Engineer: The target is a YdhG-like domain-containing protein from Microbacteriaceae: MTRAEVDRYLSELDHPQAGTLAELCAIVRAADPRVQETIKWNAPSFFIAEHFATTGLSPRGQLRLVLHTGAKKLSEPLVVTVAGADGLLEWKGTDRAVVIVRDAEQLEGIREALGGVLRQWIAQTQPAP

The starting design is a 121-residue nanobody: QVQLVESGGGMVQPGGSLRLSCAASGFTFSDYGMSWVRRAPGKGPEWVSYIDTYGGVIDYADSVKGRFTISRDNAKNTLYLQMNSLKPEDTALYYCARYRVGAGPIGYDIWGQGTQVTVSS

This is the structural model for those sequences.
């Protein structure tokens, strides 16, 4: 389950946001050299030890990135704190947040901030190198 | 045996409320976004609402915003639609559908058989 699997998924995708999704994947992939990717939850999803970021497309073409702490509910939810991301994250508890990606132009405008968010998320949810 | 089974439909007067349920089995429910889709008499399918895998992204057709609420309980493998302030134009067969990007012309690969909602005096 590899970069090639995600690349194939993207190349076969018949969706107006396919190009924007590919760029979002590139941003997540670049956040840490340990990041790996596969198709999980019917979409590109990213992990080191556990999945922490999963993309998704809605029927009306809304693209999102869900930041989370893995597939299974933890008995003690983590408390993740992120600096420098005012207005970018919609929190769904202490260990889950959503970034809405409207189009490629908006994604480019948030690229640097999103990279910072991802590095902070990874630091708090994945083992140290 | 992938299966979606809707329930909770019925006849109600205008202004009334109904709550639909959709029981999922045979697949990992929490892996999929889900929608409600309706088909009124003599019309094609009309998308009603969508909810992603963990409820972080929710969307509604303009015709139902403010009146309908989609939700899910992943522990119970169940999708819900709370329908308030019902109107005669909401009369339709309501389907639960599993969203999969690239599946078929509108992106849904598994459908229930539907539950009838009838809003009339």
């Amino acid at each position: 389950m590899t970069r090639a699997e995600v690349d194939r998924y993207l190349s076969e995708l018949d969706h107006p946001q396919a190009g924007t999704l590919a760029e979002l994947c590139a941003i997540v992939r670049a956040a840490d050299p340990r990041v790996q990717e596969t198709i999980k939850w019917n979409a590109p999803s990213f992990f080191i030890a556990e999945h922490f970021a999963t993309t998704g497309l809605s029927p009306r073409g809304q693209l999102r990135l869900v930041l989370h702490t893995g597939a299974k509910k933890l008995s003690e939810p983590l408390v993740v704190t992120v600096a420098g991301a005012d207005g970018l994250l919609e929190w769904k508890g202490t260990d889950r947040a959503v970034v809405i990606v409207r189009d490629a132009e908006q994604l480019e405008g948030i690229r640097e901030a999103l990279g910072g968010v991802l590095r902070q998320w990874i630091a708090q949810t994945q083992p140290a190198p | 045996q992938v299966q979606l089974v809707e329930s909770g439909g019925g006849m109600v007067q205008p202004g009334g409320s109904l709550r639909l349920s959709c029981a999922a089995s045979g697949f990992t429910f929490s892996d999929y976004g889900m929608s409600w889709v309706r088909r009124a008499p003599g019309k094609g399918p009309e998308w009603v609402s969508y909810i992603d895998t963990y409820g972080g992204v929710i969307d509604y057709a303009d015709s139902v915003k403010g009146r309908f609420t989609i939700s899910r309980d992943n522990a119970k493998n169940t999708l819900y639609l709370q329908m308030n302030s019902l109107k005669p134009e909401d009369t339709a067969l309501y389907y639960c559908a599993r969203y999969r990007v690239g599946a078929g012309p509108i992106g849904y690969d598994i459908w229930g058989q539907g539950t009838q909602v009838t809003v009339s005096s």

How does it sit on the target?

Analyst: Nothing here is measured; the structures and all effects on binding are computed. With each chain numbered sequentially, the binder's Asp31 and Tyr32 in CDR1 rest on target Trp41 and Asn42. In CDR2, Asp52 and Asp59 form salt bridges with target Arg64 and Arg60. The binder's Tyr50, Tyr99 and Tyr108 gather around target Pro59, and its Val101 lies against target Leu13 and Leu57.

Engineer: Say whether Y54F, in CDR2, raises binding.

Analyst: It does, in the prediction, and this candidate becomes the incumbent. Tyr54 leans on target Arg96. Phe54 instead nestles among target Trp41, Thr54, Val66 and His68, with a backbone hydrogen bond to Arg96. Losing the hydroxyl probably lets the ring settle into this partly nonpolar pocket.

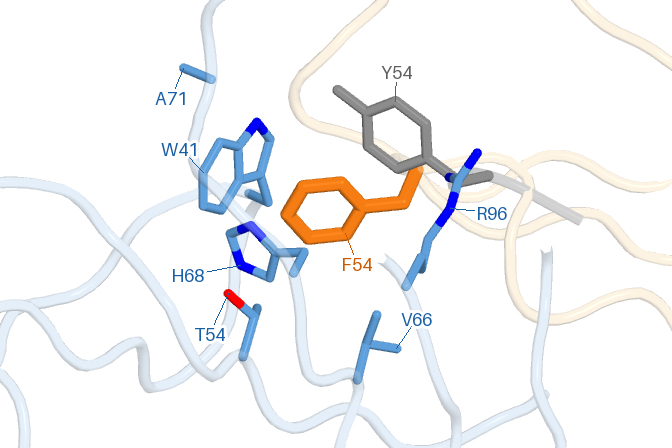
Y54F is shown with the old side chain gray, the new one orange, and target residues including Trp41, Val66, His68 and Arg96 blue. Only one of the repeated predictions is pictured each time, with dashes for its possible hydrogen bonds; the discussion ignores those that don't recur across predictions.

Engineer: Is the candidate with G56V in CDR2 and R100N in CDR3 a poorer binder than the incumbent?

Analyst: No, it is predicted to be a better one, and both mutations carry forward. Gly56 only grazes target Lys92 and Val98, whereas Val56 presses against both and Val66, adding a backbone hydrogen bond to Lys92. Asn100 hydrogen-bonds to target Asn42, which Arg100 hardly touches. Either mutation could account for the gain.

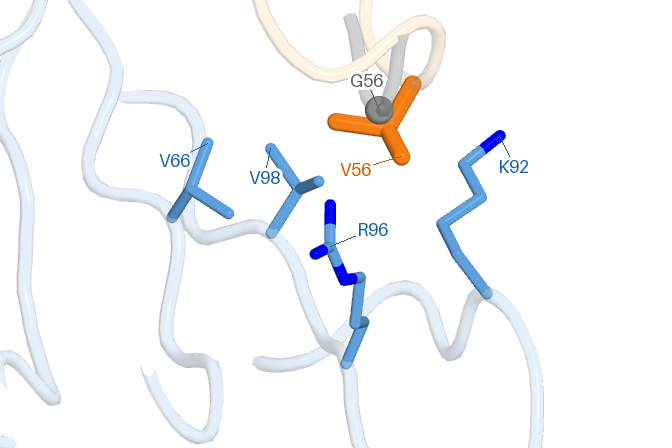
G56V is shown beside target Val66, Lys92 and Val98.

Engineer: Choose one label for S35M in CDR1 with Y50V in CDR2: beneficial, detrimental or neutral.

Analyst: Detrimental, as modelled, so the incumbent stays. Position 35 only brushes target Pro59 either way. Val50 still meets Pro59 but gives up the tyrosine's contact with target Ser58, and binder Tyr108 loses Pro59. Thinner packing may outweigh a new salt bridge between binder Asp62 and target Arg60.

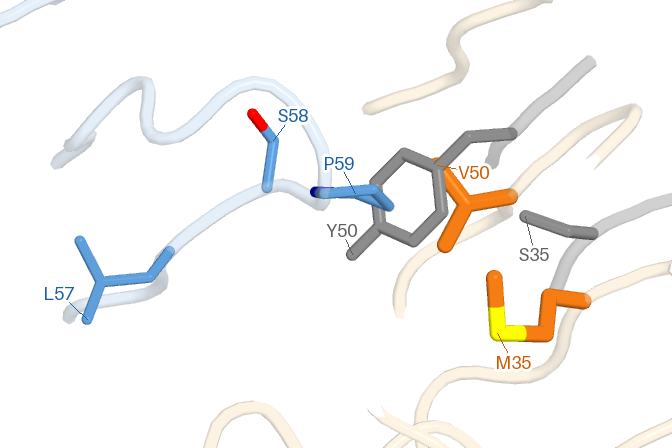
Y50V and S35M are shown with target Leu57, Ser58 and Pro59.

Engineer: Is F54S likely to hurt the interaction?

Analyst: Yes, it is predicted to hurt, and Phe54 stays. Serine gives up the ring's contacts with target Trp41, Thr54, Val66 and His68, and only skims Arg96. It is presumably too small to fill the pocket.

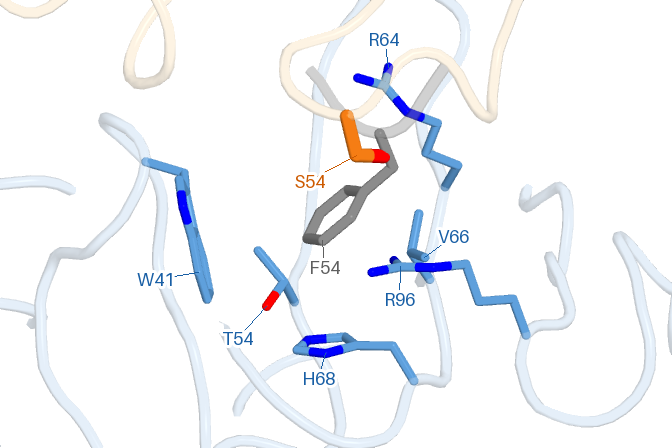
F54S is shown among target Trp41, Thr54, Val66, His68 and Arg96.

Engineer: Does T53S, in CDR2, raise binding?

Analyst: It does, by a large predicted margin, making this the new incumbent. Threonine and serine both lie against target Trp41, so the contacts don't explain the gain. Removing a methyl group might ease the loop's fit, but that is conjecture.

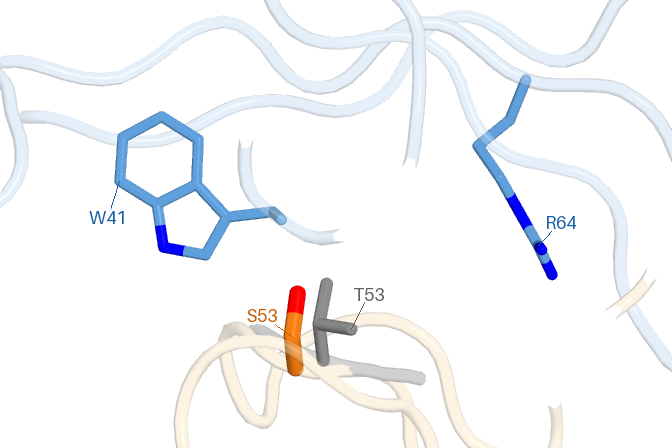
T53S is shown near target Trp41 and Arg64.

Engineer: Do D52F and S53F, both in CDR2, make a poorer binder?

Analyst: Yes, a far poorer one by prediction, and neither is kept. In the incumbent, Asp52 grazes target Val66; Phe52 lies against it and target Gly56. Phe53 keeps target Trp41 and adds Thr54. However, binder Phe54 loses target Thr54 and its backbone bond to Arg96, and binder Val56 loses Val66. The added rings seem to crowd well-placed neighbours.

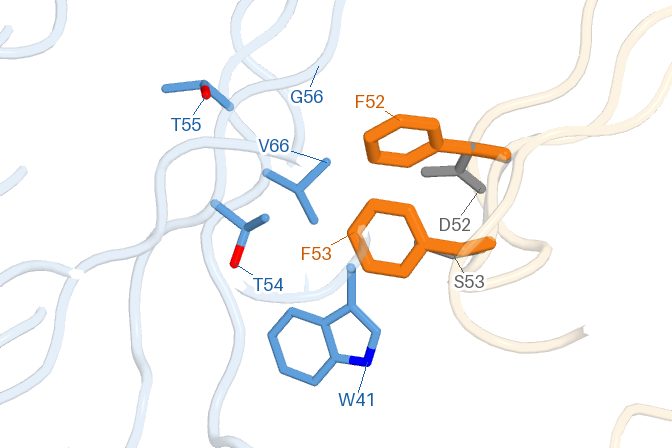
D52F and S53F are shown with target Trp41, Thr54, Gly56 and Val66.

Engineer: Is S30N in CDR1, together with S53R, beneficial, detrimental or neutral?

Analyst: Strongly detrimental in the prediction, so the incumbent holds. Position 30 scarcely reaches target Trp41 before or after. Arg53 keeps serine's contact with Trp41 and adds a hydrogen bond to its backbone, so the contacts offer no clear cause. Accommodating a long, charged side chain may be costly, though the two mutations aren't separated.

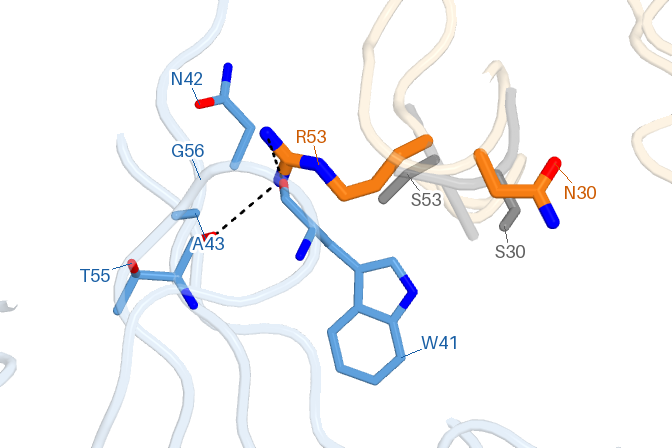
S53R and S30N are shown near target Trp41, Asn42 and Ala43.

Engineer: Would F54Y, restoring the tyrosine, hurt the interaction now?

Analyst: Yes, the expected loss is large, and Phe54 remains. Tyr54 now occupies the same pocket, against target Trp41, Thr54 and Val66, and even hydrogen-bonds to Thr54 and His68. Meanwhile binder Val56 loses target Val66. The new bonds may not repay the cost of stripping water from the hydroxyl and making room for it.

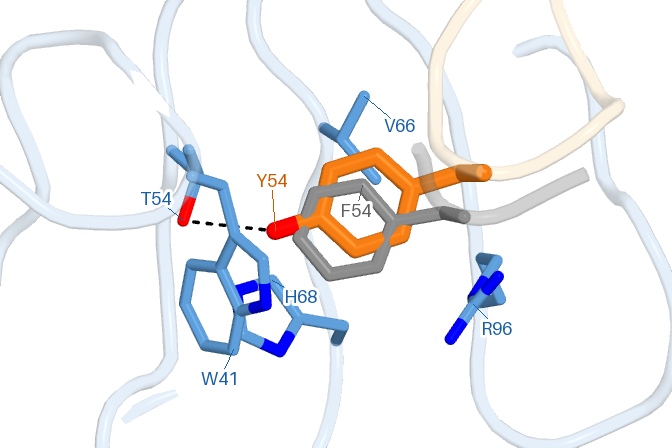
F54Y is shown among target Trp41, Thr54, Val66 and His68.

Engineer: Say whether Y99H, in CDR3, raises binding.

Analyst: It doesn't; it sharply lowers predicted binding and is dropped. Tyr99 covers target Ser58 and Pro59, while histidine only brushes Asn42 and Pro59. The binder shifts, gaining some contacts but pulling its Asp31 and Tyr32 off target Trp41 and Asn42. The larger ring appears to help hold the binder in position.

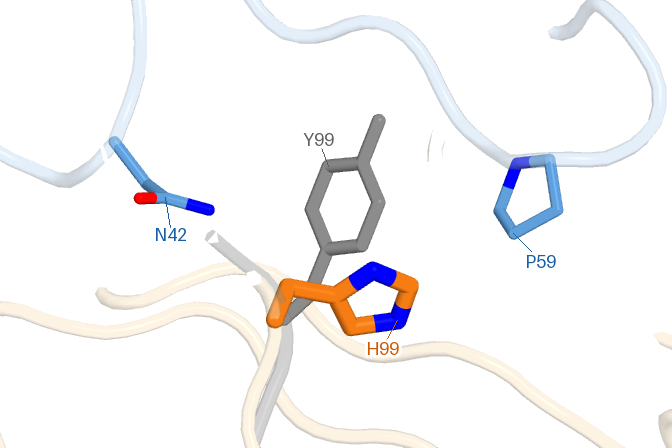
Y99H is shown near target Asn42 and Pro59, with the old binder laid onto the new pose.

Engineer: Is the candidate with S53W and N100H a poorer binder than the incumbent?

Analyst: Yes, it is modelled as poorer, and the incumbent stands. Trp53 extends beyond target Trp41 to Thr54 and His68, while binder Phe54 loses Trp41, Thr54 and Val66, which suggests two rings competing for one pocket. His100 also lacks the asparagine's hydrogen bond to target Asn42, so either mutation may be responsible.

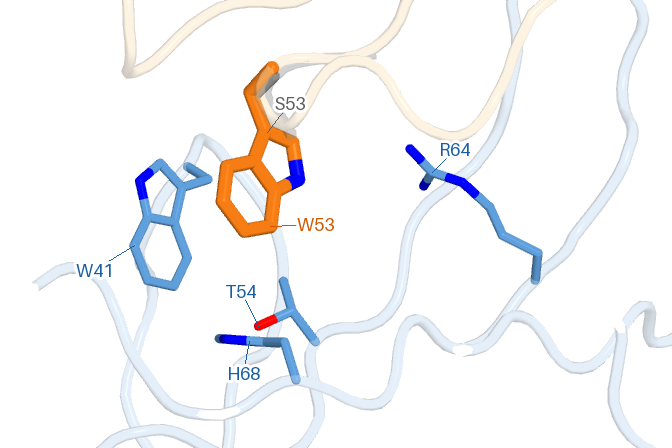
S53W is shown with target Trp41, Thr54 and His68.

Engineer: Which label fits D31I in CDR1 with Y50M: beneficial, detrimental or neutral?

Analyst: Detrimental, with a large computed loss, so neither carries forward. Ile31 rests on target Trp41 as aspartate does. Met50, though, loses the tyrosine's hold on target Ser58 and Pro59 and only skims Ser58 and Arg64. Backbone bonds from binder Phe54 to target Arg96 and binder Tyr60 to target Arg60 also go. A flexible chain may substitute poorly for the flat ring, although D31I could contribute.

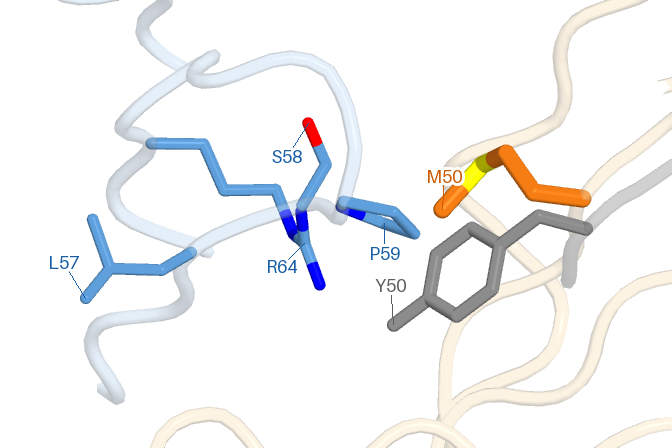
Y50M is shown beside target Ser58, Pro59 and Arg64.

Engineer: Could you tell me whether V56G with N100S is likely to hurt?

Analyst: Yes, the pair is predicted to hurt badly, and the incumbent is unchanged. Valine contacts target Val66 and Lys92, whereas glycine merely grazes Lys92. Ser100 loses the hydrogen bond to target Asn42 and finds no lasting partner, perhaps because it is too short. The share due to each mutation is unknown.

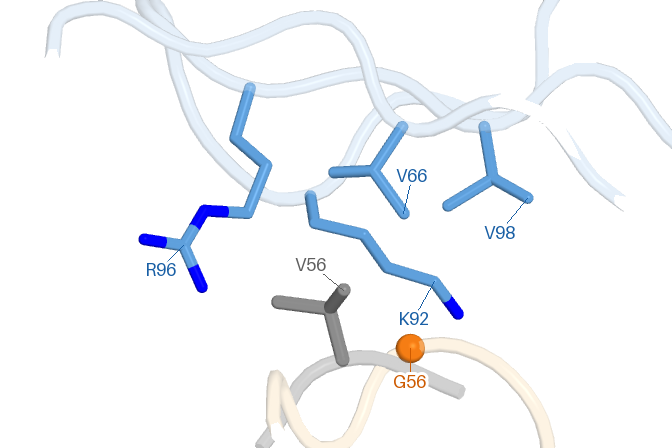
V56G is shown near target Val66, Lys92 and Val98.

Engineer: Does Y99S raise binding?

Analyst: It doesn't; computed binding falls steeply, so Tyr99 stays. Its packing against target Ser58 and Pro59 gives way to faint contact with Asn42 and Pro59. Binder Val101 also loses target Leu13, and binder Phe54 its backbone bond to Arg96. As with histidine, the likely problem is too little surface against the proline.

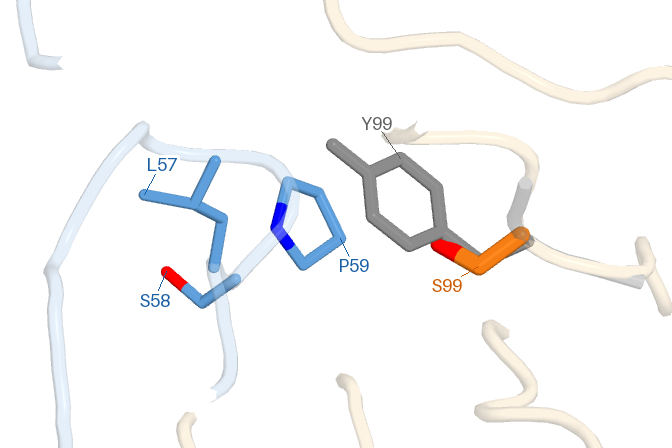
Y99S is shown with target Leu57, Ser58 and Pro59.

Engineer: Is the candidate with D59E, in CDR2, a poorer binder?

Analyst: No, it is predicted to be about equivalent, and the incumbent keeps Asp59. The longer glutamate trades the salt bridge with target Arg60 for packing against that residue and a hydrogen bond to target Ser58. Binder Tyr99 also gains a bond to the Ser58 backbone. These changes seem to cancel.

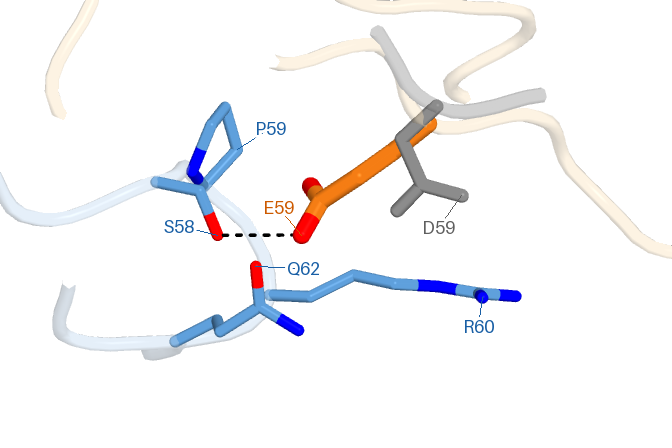
D59E is shown beside target Ser58, Pro59, Arg60 and Gln62.

Engineer: Choose a label for G102L with I106G, both in CDR3: beneficial, detrimental or neutral.

Analyst: Beneficial, as predicted, and this candidate becomes the incumbent. Gly102 has no stable contact, whereas Leu102 reaches target Tyr9 and Glu12 on a helix, and neighbouring Leu13. Position 106 makes no lasting contact in either form. The added nonpolar packing is the likelier cause, but Gly106 could help by changing the loop's flexibility.

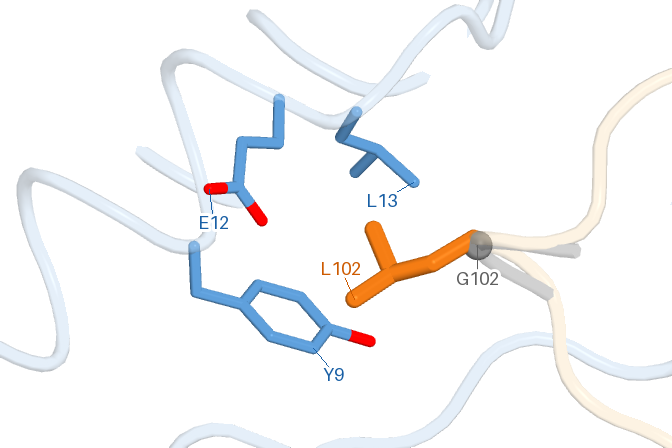
G102L is shown with target Tyr9, Glu12 and Leu13.

Engineer: Which design ranks best overall?

Analyst: The one carrying T53S, Y54F, G56V, R100N, G102L and I106G. It is predicted to bind far better than the start, and its interface is modelled with confidence. Its sequence is: QVQLVESGGGMVQPGGSLRLSCAASGFTFSDYGMSWVRRAPGKGPEWVSYIDSFGVVIDYADSVKGRFTISRDNAKNTLYLQMNSLKPEDTALYYCARYNVLAGPGGYDIWGQGTQVTVSS

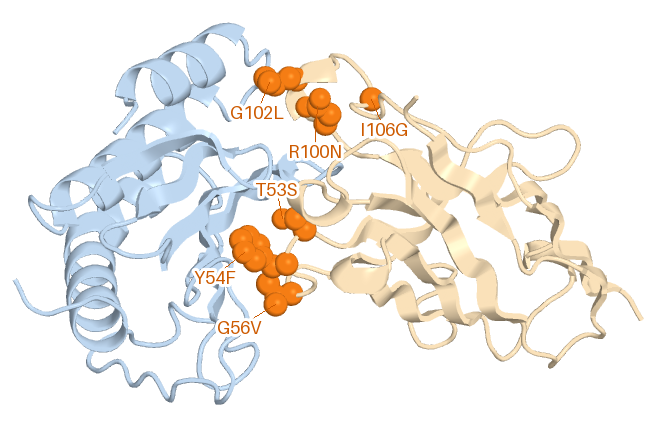
The whole final complex is shown with the target pale blue, the binder pale orange, and side chains that differ from the start as orange spheres.

Engineer: What does this target want from a binder?

Analyst: In CDR2, the predictions favor phenylalanine at 54, in the pocket formed by target Trp41, Thr54, Val66 and His68, with a small serine beside it at 53. They favor tyrosine at 99 against target Ser58 and Pro59, and accept either acidic residue at 59, facing target Arg60.

On the less direct evidence of paired mutations, they also favor tyrosine at 50 beside target Pro59, valine at 56 against Val66 and Lys92, asparagine at 100 to hydrogen-bond with Asn42, and leucine at 102, accompanied by glycine at 106, to reach Tyr9, Glu12 and Leu13.

They disfavor tyrosine or serine at 54, smaller side chains at 99, and the combinations that put bulk at 52 or 53 or remove the ring at 50. Extra hydrogen bonds or contacts don't ensure better predicted binding, especially when they come at the expense of a neighbour's packing.